# Reshaping a nanobody's interface with a Bacillales methyltransferase-related protein

The starting design is a 112-residue nanobody set against a methylated-DNA-protein-cysteine methyltransferase related protein from Bacillales. Every structure and binding outcome here comes from prediction, not measurement.

Target sequence: MEDFTERVVTILKEVPAGTVASYGQIARLAGNPRAARQVARVLHSMSRKHGIPWHRIVSAKGEIVIRNGEAAFEQEERLLEEGVPVIAGKRVDMERYKWDPGNDELPPHTR

Starting nanobody: EVQLVESGGGLVQAGGSLRLSCVASGITSENNFMAWYRQPPGNERDWVATIGKSIILYADSVKGRFTVSRDNAKNTLYLQMNSLEPEDTATYYCWDYNYDIWGQGTLVTVSS

In silico complex, binder last:
């Protein structure tokens, strides 16, 4: 009897460096499309665990929405280290950087 | 253009097995997330299983009895259902994450 938390963690580990996913996207893939807030709670509880790419999750609009200022800054730094620009310290270009799990080819700009 | 068609449903006695198929056309991605859902009569659609490139997830109610798989060369998603119970009676739908489309569904009836 494994819970939603384990499904969220499993999907999170599939999000590649250099991409982002939304809370709603993770919730849908985990089998509960209405559970975006619970995804956020899972990520909050896991902020101290190594190897969990919590920083790759943003809002559907691409915004960093973590209320804790230190955590929000860390999220921005980790994204920048992975080559994902954060515009005005707040927003990721979802058209370019949103995770597309059906396409493992190189990004369009390398073609 | 993009289309999902389920098949393999039918009437089966409790304890029996069925294998459902979902044939996709017009879809060019082979590593996309796809899923099975089911809608029991008079109820909302419930999640059954999700399959991605390297992961598979199951609802607790079907874990150990159902197996999802796919054949990317045939663009076909499968659901092997074993040890069927009357509570498994539902219309089963496949779903494609990237296109957000559903098939027409295939009815599974499990009699006691």
């Amino acid at each position: 009897m494994e819970d939603f938390t384990e499904r969220v963690v499993t999907i999170l580990k599939e999000v590649p460096a250099g991409t982002v996913a939304s809370y709603g996207q993770i919730a849908r893939l985990a089998g509960n499309p209405r559970a975006a807030r619970q995804v956020a709670r899972v990520l909050h509880s896991m902020s101290r665990k190594h190897g969990i790419p919590w920083h790759r999750i943003v809002s559907a609009k691409g915004e960093i929405v973590i209320r804790n200022g230190e955590a929000a800054f860390e999220q921005e730094e980790r994204l920048l280290e992975e080559g994902v620009p954060v515009i005005a310290g707040k927003r990721v270009d979802m058209e370019r950087y949103k995770w597309d799990p059906g396409n493992d080819e190189l990004p369009p700009h390398t073609r | 253009e993009v289309q999902l068609v389920e098949s393999g449903g039918g009437l089966v006695q409790a304890g029996g097995s069925l294998r459902l198929s979902c044939v996709a056309s017009g879809i060019t991605s082979e590593n996309n997330f796809m899923a099975w859902y089911r809608q029991p009569p008079g109820n909302e659609r419930d999640w059954v299983a999700t399959i991605g490139k390297s992961i598979i997830l199951y609802a607790d109610s079907v874990k150990g009895r159902f197996t999802v798989s796919r054949d990317n060369a045939k663009n076909t998603l499968y659901l092997q259902m074993n040890s069927l119970e009357p509570e498994d009676t539902a219309t089963y739908y496949c779903w494609d994450y990237n296109y957000d489309i559903w098939g027409q569904g295939t009815l599974v009836t499990v009699s006691s």

Residues are numbered sequentially along each chain, without an antibody numbering scheme. The nanobody's CDR2 lies along the target helix bearing R7, T10, I11 and E14. Its CDR3 meets a second helical patch at Q25, R28 and L29, and joins CDR1 in reaching the target loop from W99 to D104.

All substitutions are in the nanobody. Each mutant is compared with its parent, the best design up to that point.

## S54I/Y97I

In CDR2, S54 hydrogen-bonds to target E14. In CDR3, Y97 hydrogen-bonds to target Q25 and rests against L29 and P101. Replacing both with isoleucine is predicted to be severely damaging, and the starting design remains the parent. No reliable binding mode emerges. Isoleucine can make neither hydrogen bond and lacks tyrosine's reach, but the two effects cannot be separated.

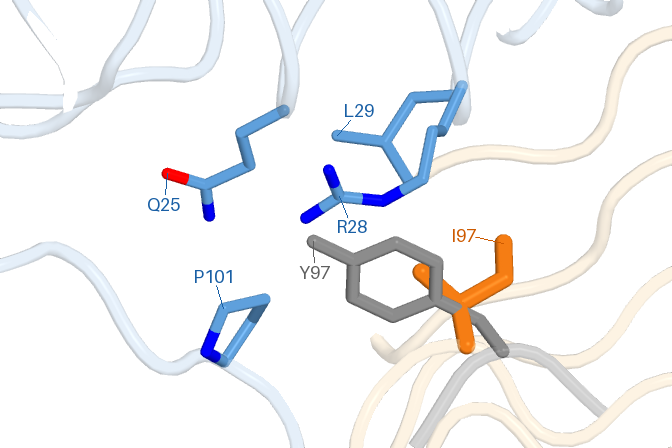
Y97I beside target Q25, R28, L29 and P101, with the old side chain gray, the new one orange and target residues blue. These views use one predicted model apiece and draw its polar contacts as dashes; some don't hold up in repeat predictions, and the text doesn't count them.

## S54E/I55L/I56T

These substitutions run along CDR2, where S54 bonds to target E14, I55 covers T10, I11 and E14, and I56 makes no lasting contact. Predicted affinity falls, so the mutant is dropped. L55 keeps the same neighbours and T56 stays uninvolved, while nanobody T50 loses its hydrogen bond to the target's L29 backbone. E54 trades a hydrogen bond for a negative charge near E14, a plausible cost in this particular arrangement.

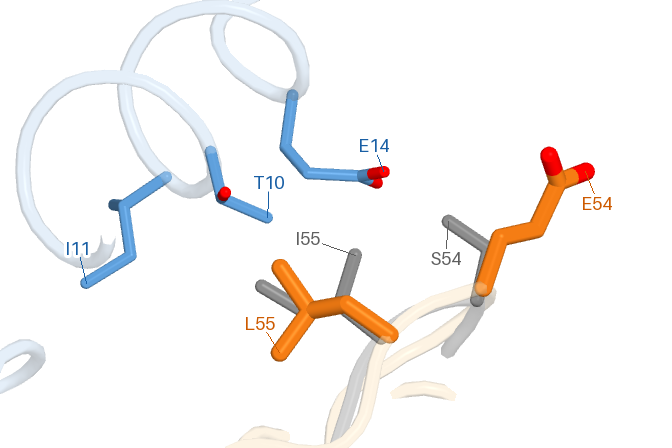
I55L and S54E with target T10, I11 and E14.

## G52Y/L57F

G52 in CDR2 has no side chain to offer, while L57 sits against target R7, T10 and I11. With aromatic rings at both positions, the modelled interface improves, and this mutant becomes the parent.

F57 keeps the leucine's partners. Y52 reaches target E14, W99 and P101 and hydrogen-bonds to the P101 backbone, while nanobody N31 gains contact with target G102. The hydrogen bonds from T50 and S54 disappear, as does F33's contact with target W99. Tyrosine bridging helix and loop probably outweighs these losses, although F57 may contribute.

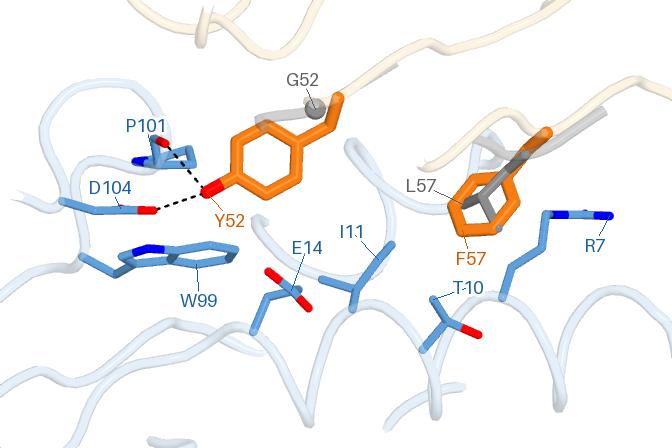
L57F and G52Y among target R7, T10, I11, E14, W99, P101 and D104.

## F57G

F57 lies over target R7, T10 and I11. Glycine here is predicted to bind far more weakly and is rejected. The complex can no longer be placed with confidence, suggesting that this helix face needs a substantial side chain to cover it. Glycine may also loosen the nanobody's backbone.

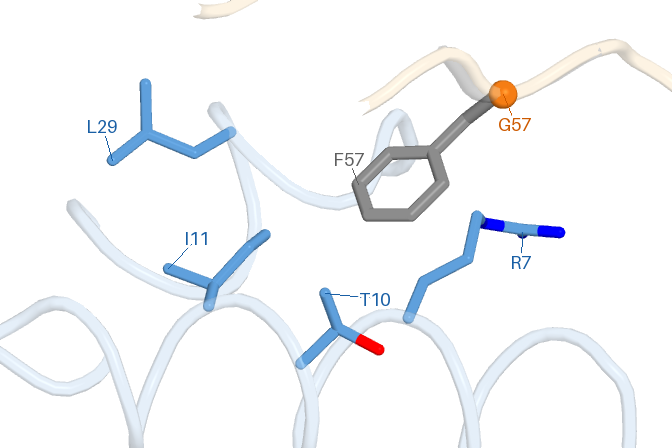
F57G laid onto the earlier design's pose, with target R7, T10, I11 and L29.

## I55A/F57Y

I55 now touches target T10 and E14, and F57 covers R7, T10 and I11. The modelled interface deteriorates sharply, leaving the parent unchanged. No dependable arrangement is found. Alanine removes nonpolar surface and tyrosine brings a hydroxyl toward a partly greasy patch, so either could be responsible.

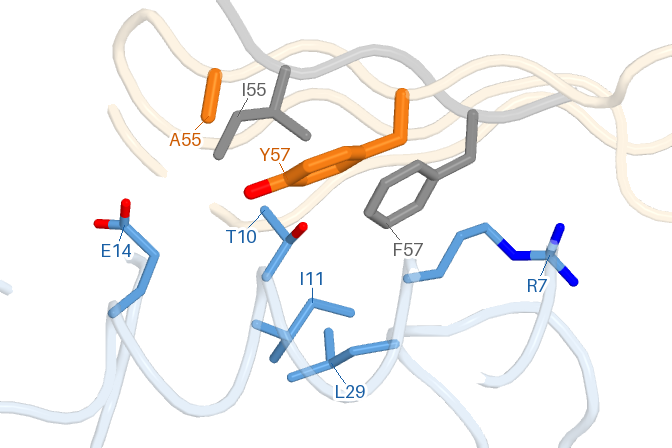
F57Y and I55A near target R7, T10, I11, E14 and L29.

## D100E

The nanobody's D100, in CDR3, forms a salt bridge with target R28. Lengthening it by one carbon is predicted to be damaging, so aspartate stays. E100 finds no stable partner, and F33's renewed contact with target W99 does not compensate. The bridge apparently depends on length as well as charge.

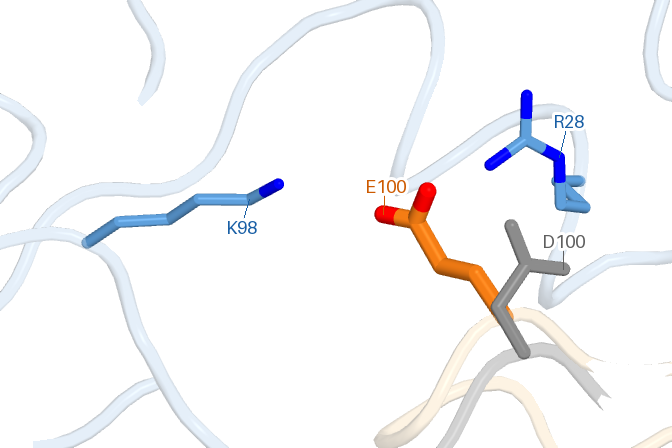
Nanobody D100E with target R28 and K98.

## E30I

E30 in CDR1 has no persistent contact with the target. With isoleucine there, predicted affinity falls and the substitution is discarded. I30 is equally detached, but neighbouring N31 loses touch with target G102. A shift in CDR1 is possible, though the contacts offer no firm explanation.

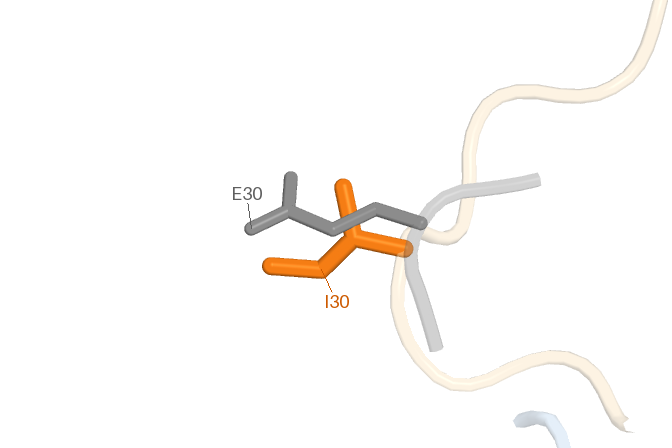
E30I, with no target residue close enough to be drawn.

## T50K/Y58L

Both CDR2 residues are peripheral: T50 grazes target L29, and Y58 grazes R7. The pair is predicted to be highly damaging and is not kept. The model yields no trustworthy complex. A long, charged lysine may fit poorly beside L29, or losing Y58 may disturb the support for CDR2.

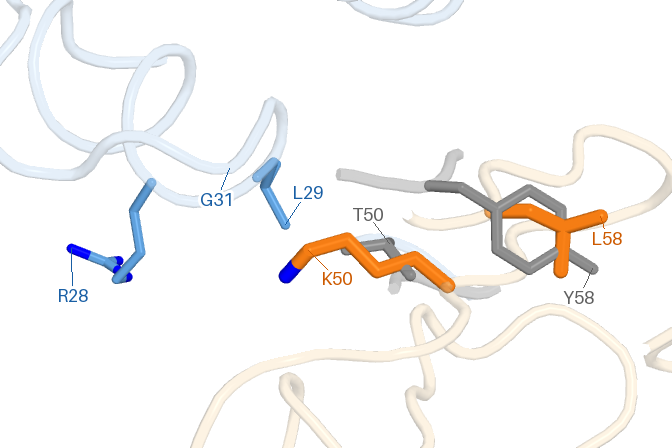
T50K and Y58L with target R28, L29 and G31.

## N98H

N98 in CDR3 hydrogen-bonds to the target's D100. Histidine is predicted to be advantageous and joins the parent. It preserves that bond while laying its ring against target D100 and N103. Elsewhere, nanobody N31 leaves target G102, and K53 loses its salt bridge to target D104. The likely benefit is a side chain that supplies both a hydrogen bond and a broader surface against the loop.

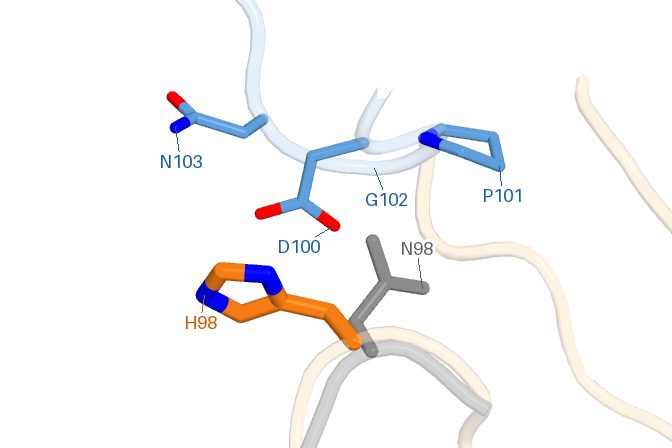
N98H against target D100, P101, G102 and N103.

## I55L/H98N

I55 contacts target T10 and E14, while H98 bonds to target D100 and leans on N103. This mutant is predicted to bind more weakly, and the parent stands. L55 has the same partners as isoleucine. N98 hydrogen-bonds to target D100 and the P101 backbone but lacks the ring's close fit. Undoing the histidine gain could explain the decline, so leucine's own effect remains uncertain.

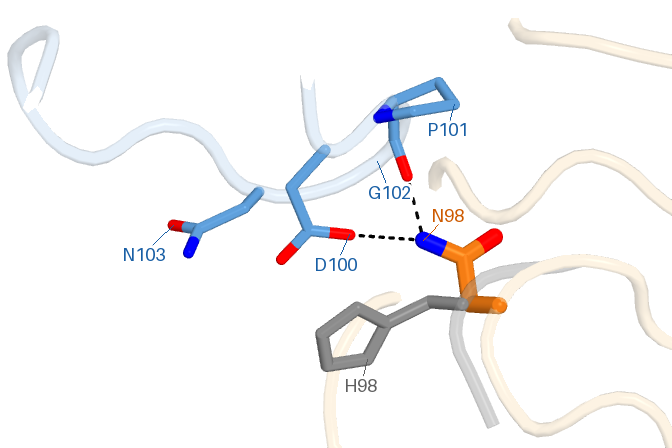
H98N alongside target D100, P101, G102 and N103.

## F33N

F33 in CDR1 nestles against target L29 and P101. Asparagine makes predicted affinity fall steeply, so phenylalanine is retained. No convincing docking remains. A small polar amide is probably a poor replacement for a ring spanning two nonpolar side chains.

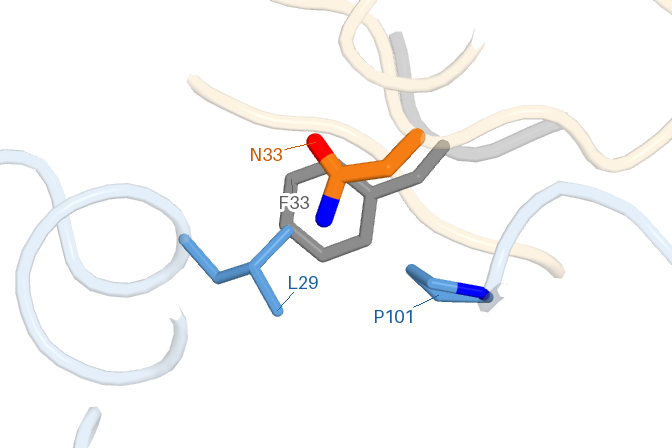
F33N with target L29 and P101.

## K53I/W95E

K53 in CDR2 only brushes target E14, whereas W95 in CDR3 lies against R28. The modelled interface deteriorates greatly, and neither substitution is adopted. The binding mode becomes uncertain. Although glutamate could in principle pair with arginine, it gives up tryptophan's broad face, and K53I removes a positive charge near an acidic residue. Either loss may matter.

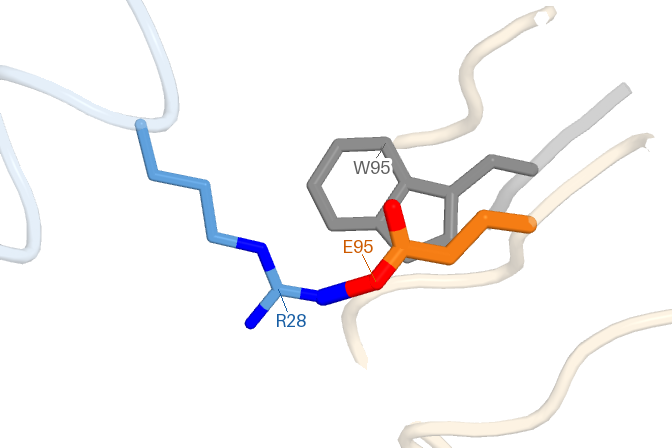
W95E next to target R28.

## Y58H/Y97F

Y58 makes no regular target contact in this parent, while Y97 hydrogen-bonds to target Q25 and touches L29 and P101. The mutant is predicted to bind more weakly and is set aside. H58 stays off the target. F97 keeps the ring contacts and adds target R28, while nanobody F57 and K63 pick up target E2 and M1, respectively. The missing bond to Q25 is the likeliest cost, though Y58H may play a part.

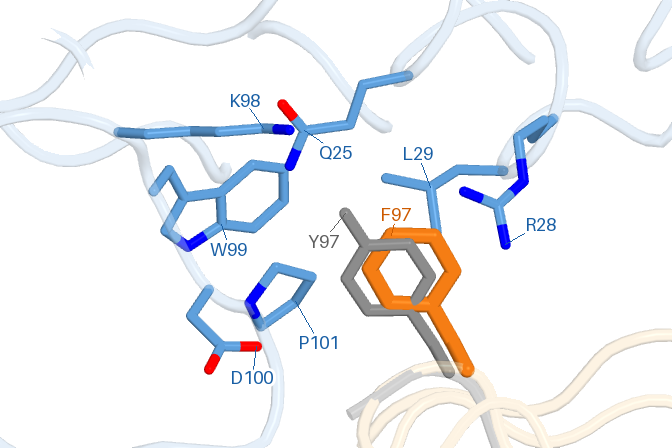
Y97F among target Q25, R28, L29, K98, W99, D100 and P101.

## F57K/Y58R

F57 covers target R7, T10 and I11, and Y58 remains clear of the target. Making both basic is predicted to be very damaging, so the parent is kept. No credible complex forms in the model. Two new positive charges near target R7, together with reduced nonpolar cover for I11, may account for this.

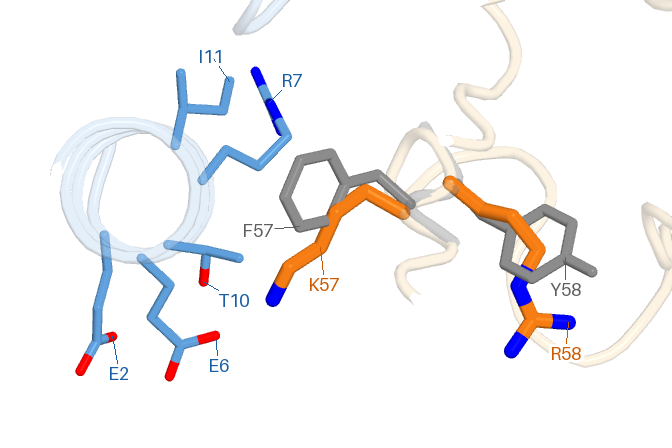
F57K and Y58R near target E2, E6, R7, T10 and I11.

## T50V/F57Q

T50 makes glancing contact with target L29, and F57 spans R7, T10 and I11. Predicted affinity falls a long way, and the mutant is abandoned. V50 has no consistent partner, and framework D60 now meets target D3. Q57 still reaches target R7 and T10 but misses I11. Uncovering that hydrophobic residue is a reasonable explanation, although valine's role is unresolved.

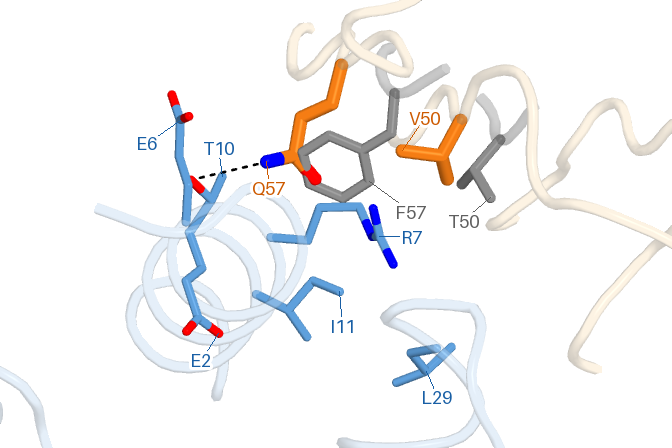
F57Q and T50V with target E2, E6, R7, T10, I11 and L29.

## N32S/S54E/F57L

N32 in CDR1 skims target G102, S54 no longer has a regular partner, and F57 lies over R7, T10 and I11. The triple mutant is predicted to bind more tightly and becomes the parent.

S32 still only skims G102, and E54 does not engage the target. The restored L57 touches target R7 and I11, and H98 extends its contact to target G102. These small changes do not clearly explain the gain or single out a substitution. Context does seem to matter: unlike in the earlier S54E mutant, the glutamate now displaces no hydrogen bond and shows no close approach to E14.

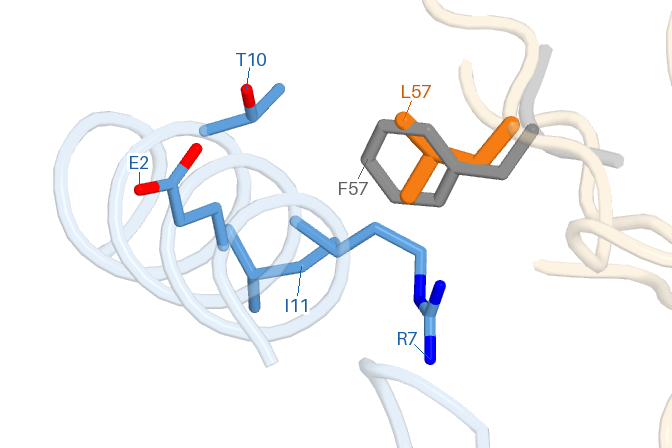
F57L with target E2, R7, T10 and I11.

## Y97F

Y97 still bonds to target Q25 and rests on L29 and P101. Removing only its hydroxyl is predicted to be strongly damaging, so tyrosine stays. F97 touches all three residues and R28 as well, but cannot form the hydrogen bond. Because this substitution comes alone, it gives good reason to think the bond to Q25 matters.

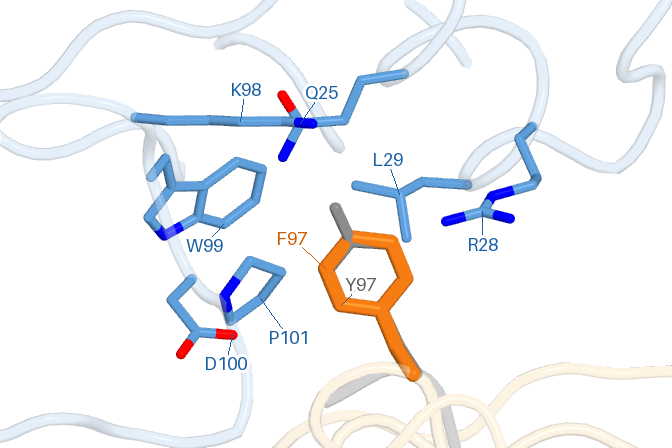
Y97F with target Q25, R28, L29, K98, W99, D100 and P101.

## Y52F/L57R

Y52 contacts target E14, W99 and P101, and L57 meets R7 and I11. The modelled interface deteriorates drastically, and the parent is unchanged. The nanobody has no well-defined placement. Arginine would put a like charge beside target R7 and suit I11 poorly, but the lost tyrosine hydroxyl could also contribute.

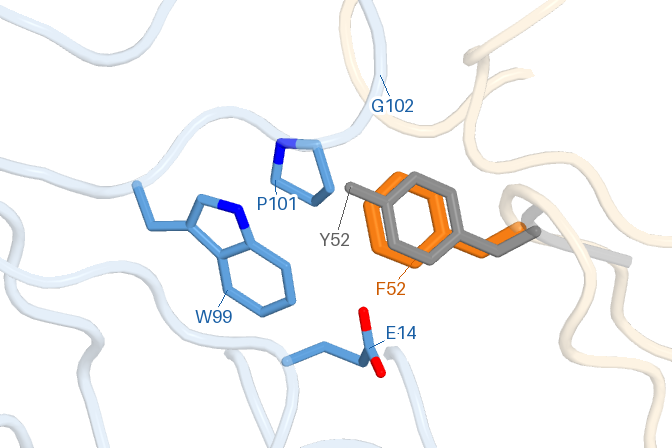
Y52F beside target E14, W99, P101 and G102.

## S32N/M34Y/H98N

In CDR1, S32 lightly touches target G102 and M34 does not engage the target. H98 lies along target D100, G102 and N103. This mutant is predicted to bind much more weakly and is rejected.

N32 remains marginal and Y34 finds no target partner. N98 bonds to target D100 and the P101 backbone without the ring contacts. Nanobody N31 regains target G102, but F33 loses P101. Losing histidine probably contributes, and tyrosine at the usually buried position 34 may displace its neighbour F33.

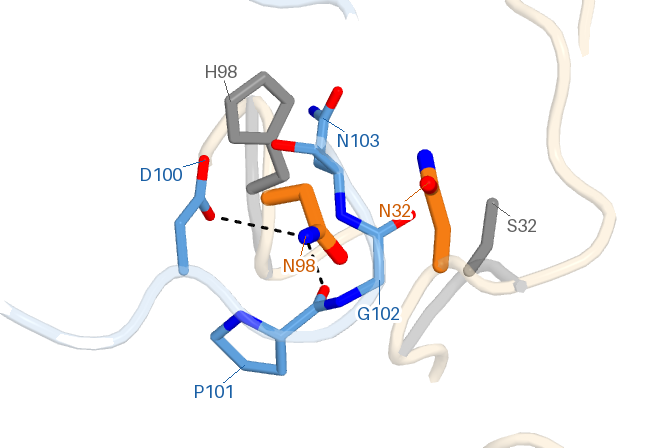
H98N and S32N with target D100, P101, G102 and N103.

## The resulting design

The best design overall carries N32S/G52Y/S54E/N98H, with position 57 back at its original leucine. It is predicted to bind far more tightly than the starting design, with a confidently modelled interface.

Final nanobody: EVQLVESGGGLVQAGGSLRLSCVASGITSENSFMAWYRQPPGNERDWVATIYKEIILYADSVKGRFTVSRDNAKNTLYLQMNSLEPEDTATYYCWDYHYDIWGQGTLVTVSS

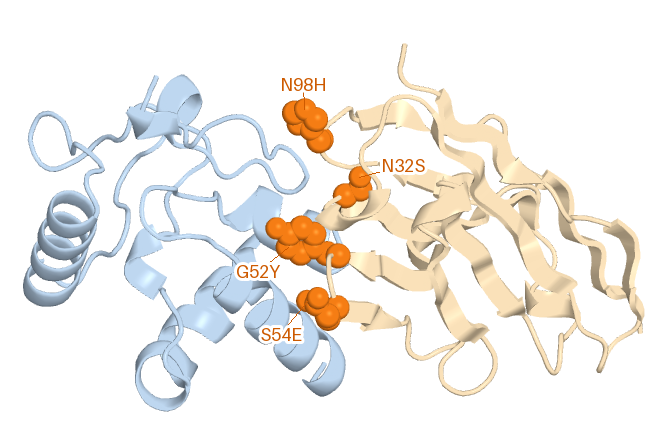
The whole final complex, with the target pale blue, the nanobody pale orange and side chains that differ from the start as orange spheres.

## What the predictions favor against this target

Along the target's R7–E14 helix, the predictions favor nonpolar cover: isoleucine at nanobody position 55 and leucine or phenylalanine at 57, where reaching I11 appears important. Tyrosine at 52 links that helix to target W99 and P101, while F33 spans target I11, L29 and P101.

In CDR3, they favor polar groups in precise positions. Y97 offers its hydroxyl to target Q25, and H98 combines a hydrogen bond to target D100 with ring contact along the loop. The nanobody's D100 pairs with target R28, which W95 also covers. In the framework, W47 meets target R7 and G31, and E44 and K63 form salt bridges with target R34 and D3, though none of these three was varied.

The clearest things to avoid, each tested alone, are glycine at 57, asparagine at 33, phenylalanine at 97, glutamate at 100 and isoleucine at 30. Polar or basic residues at 57 also fare badly, although only in combination with other substitutions. Overall, the predictions favor keeping the nonpolar patches covered and adding surface while preserving the CDR3 bonds to target Q25, R28 and D100.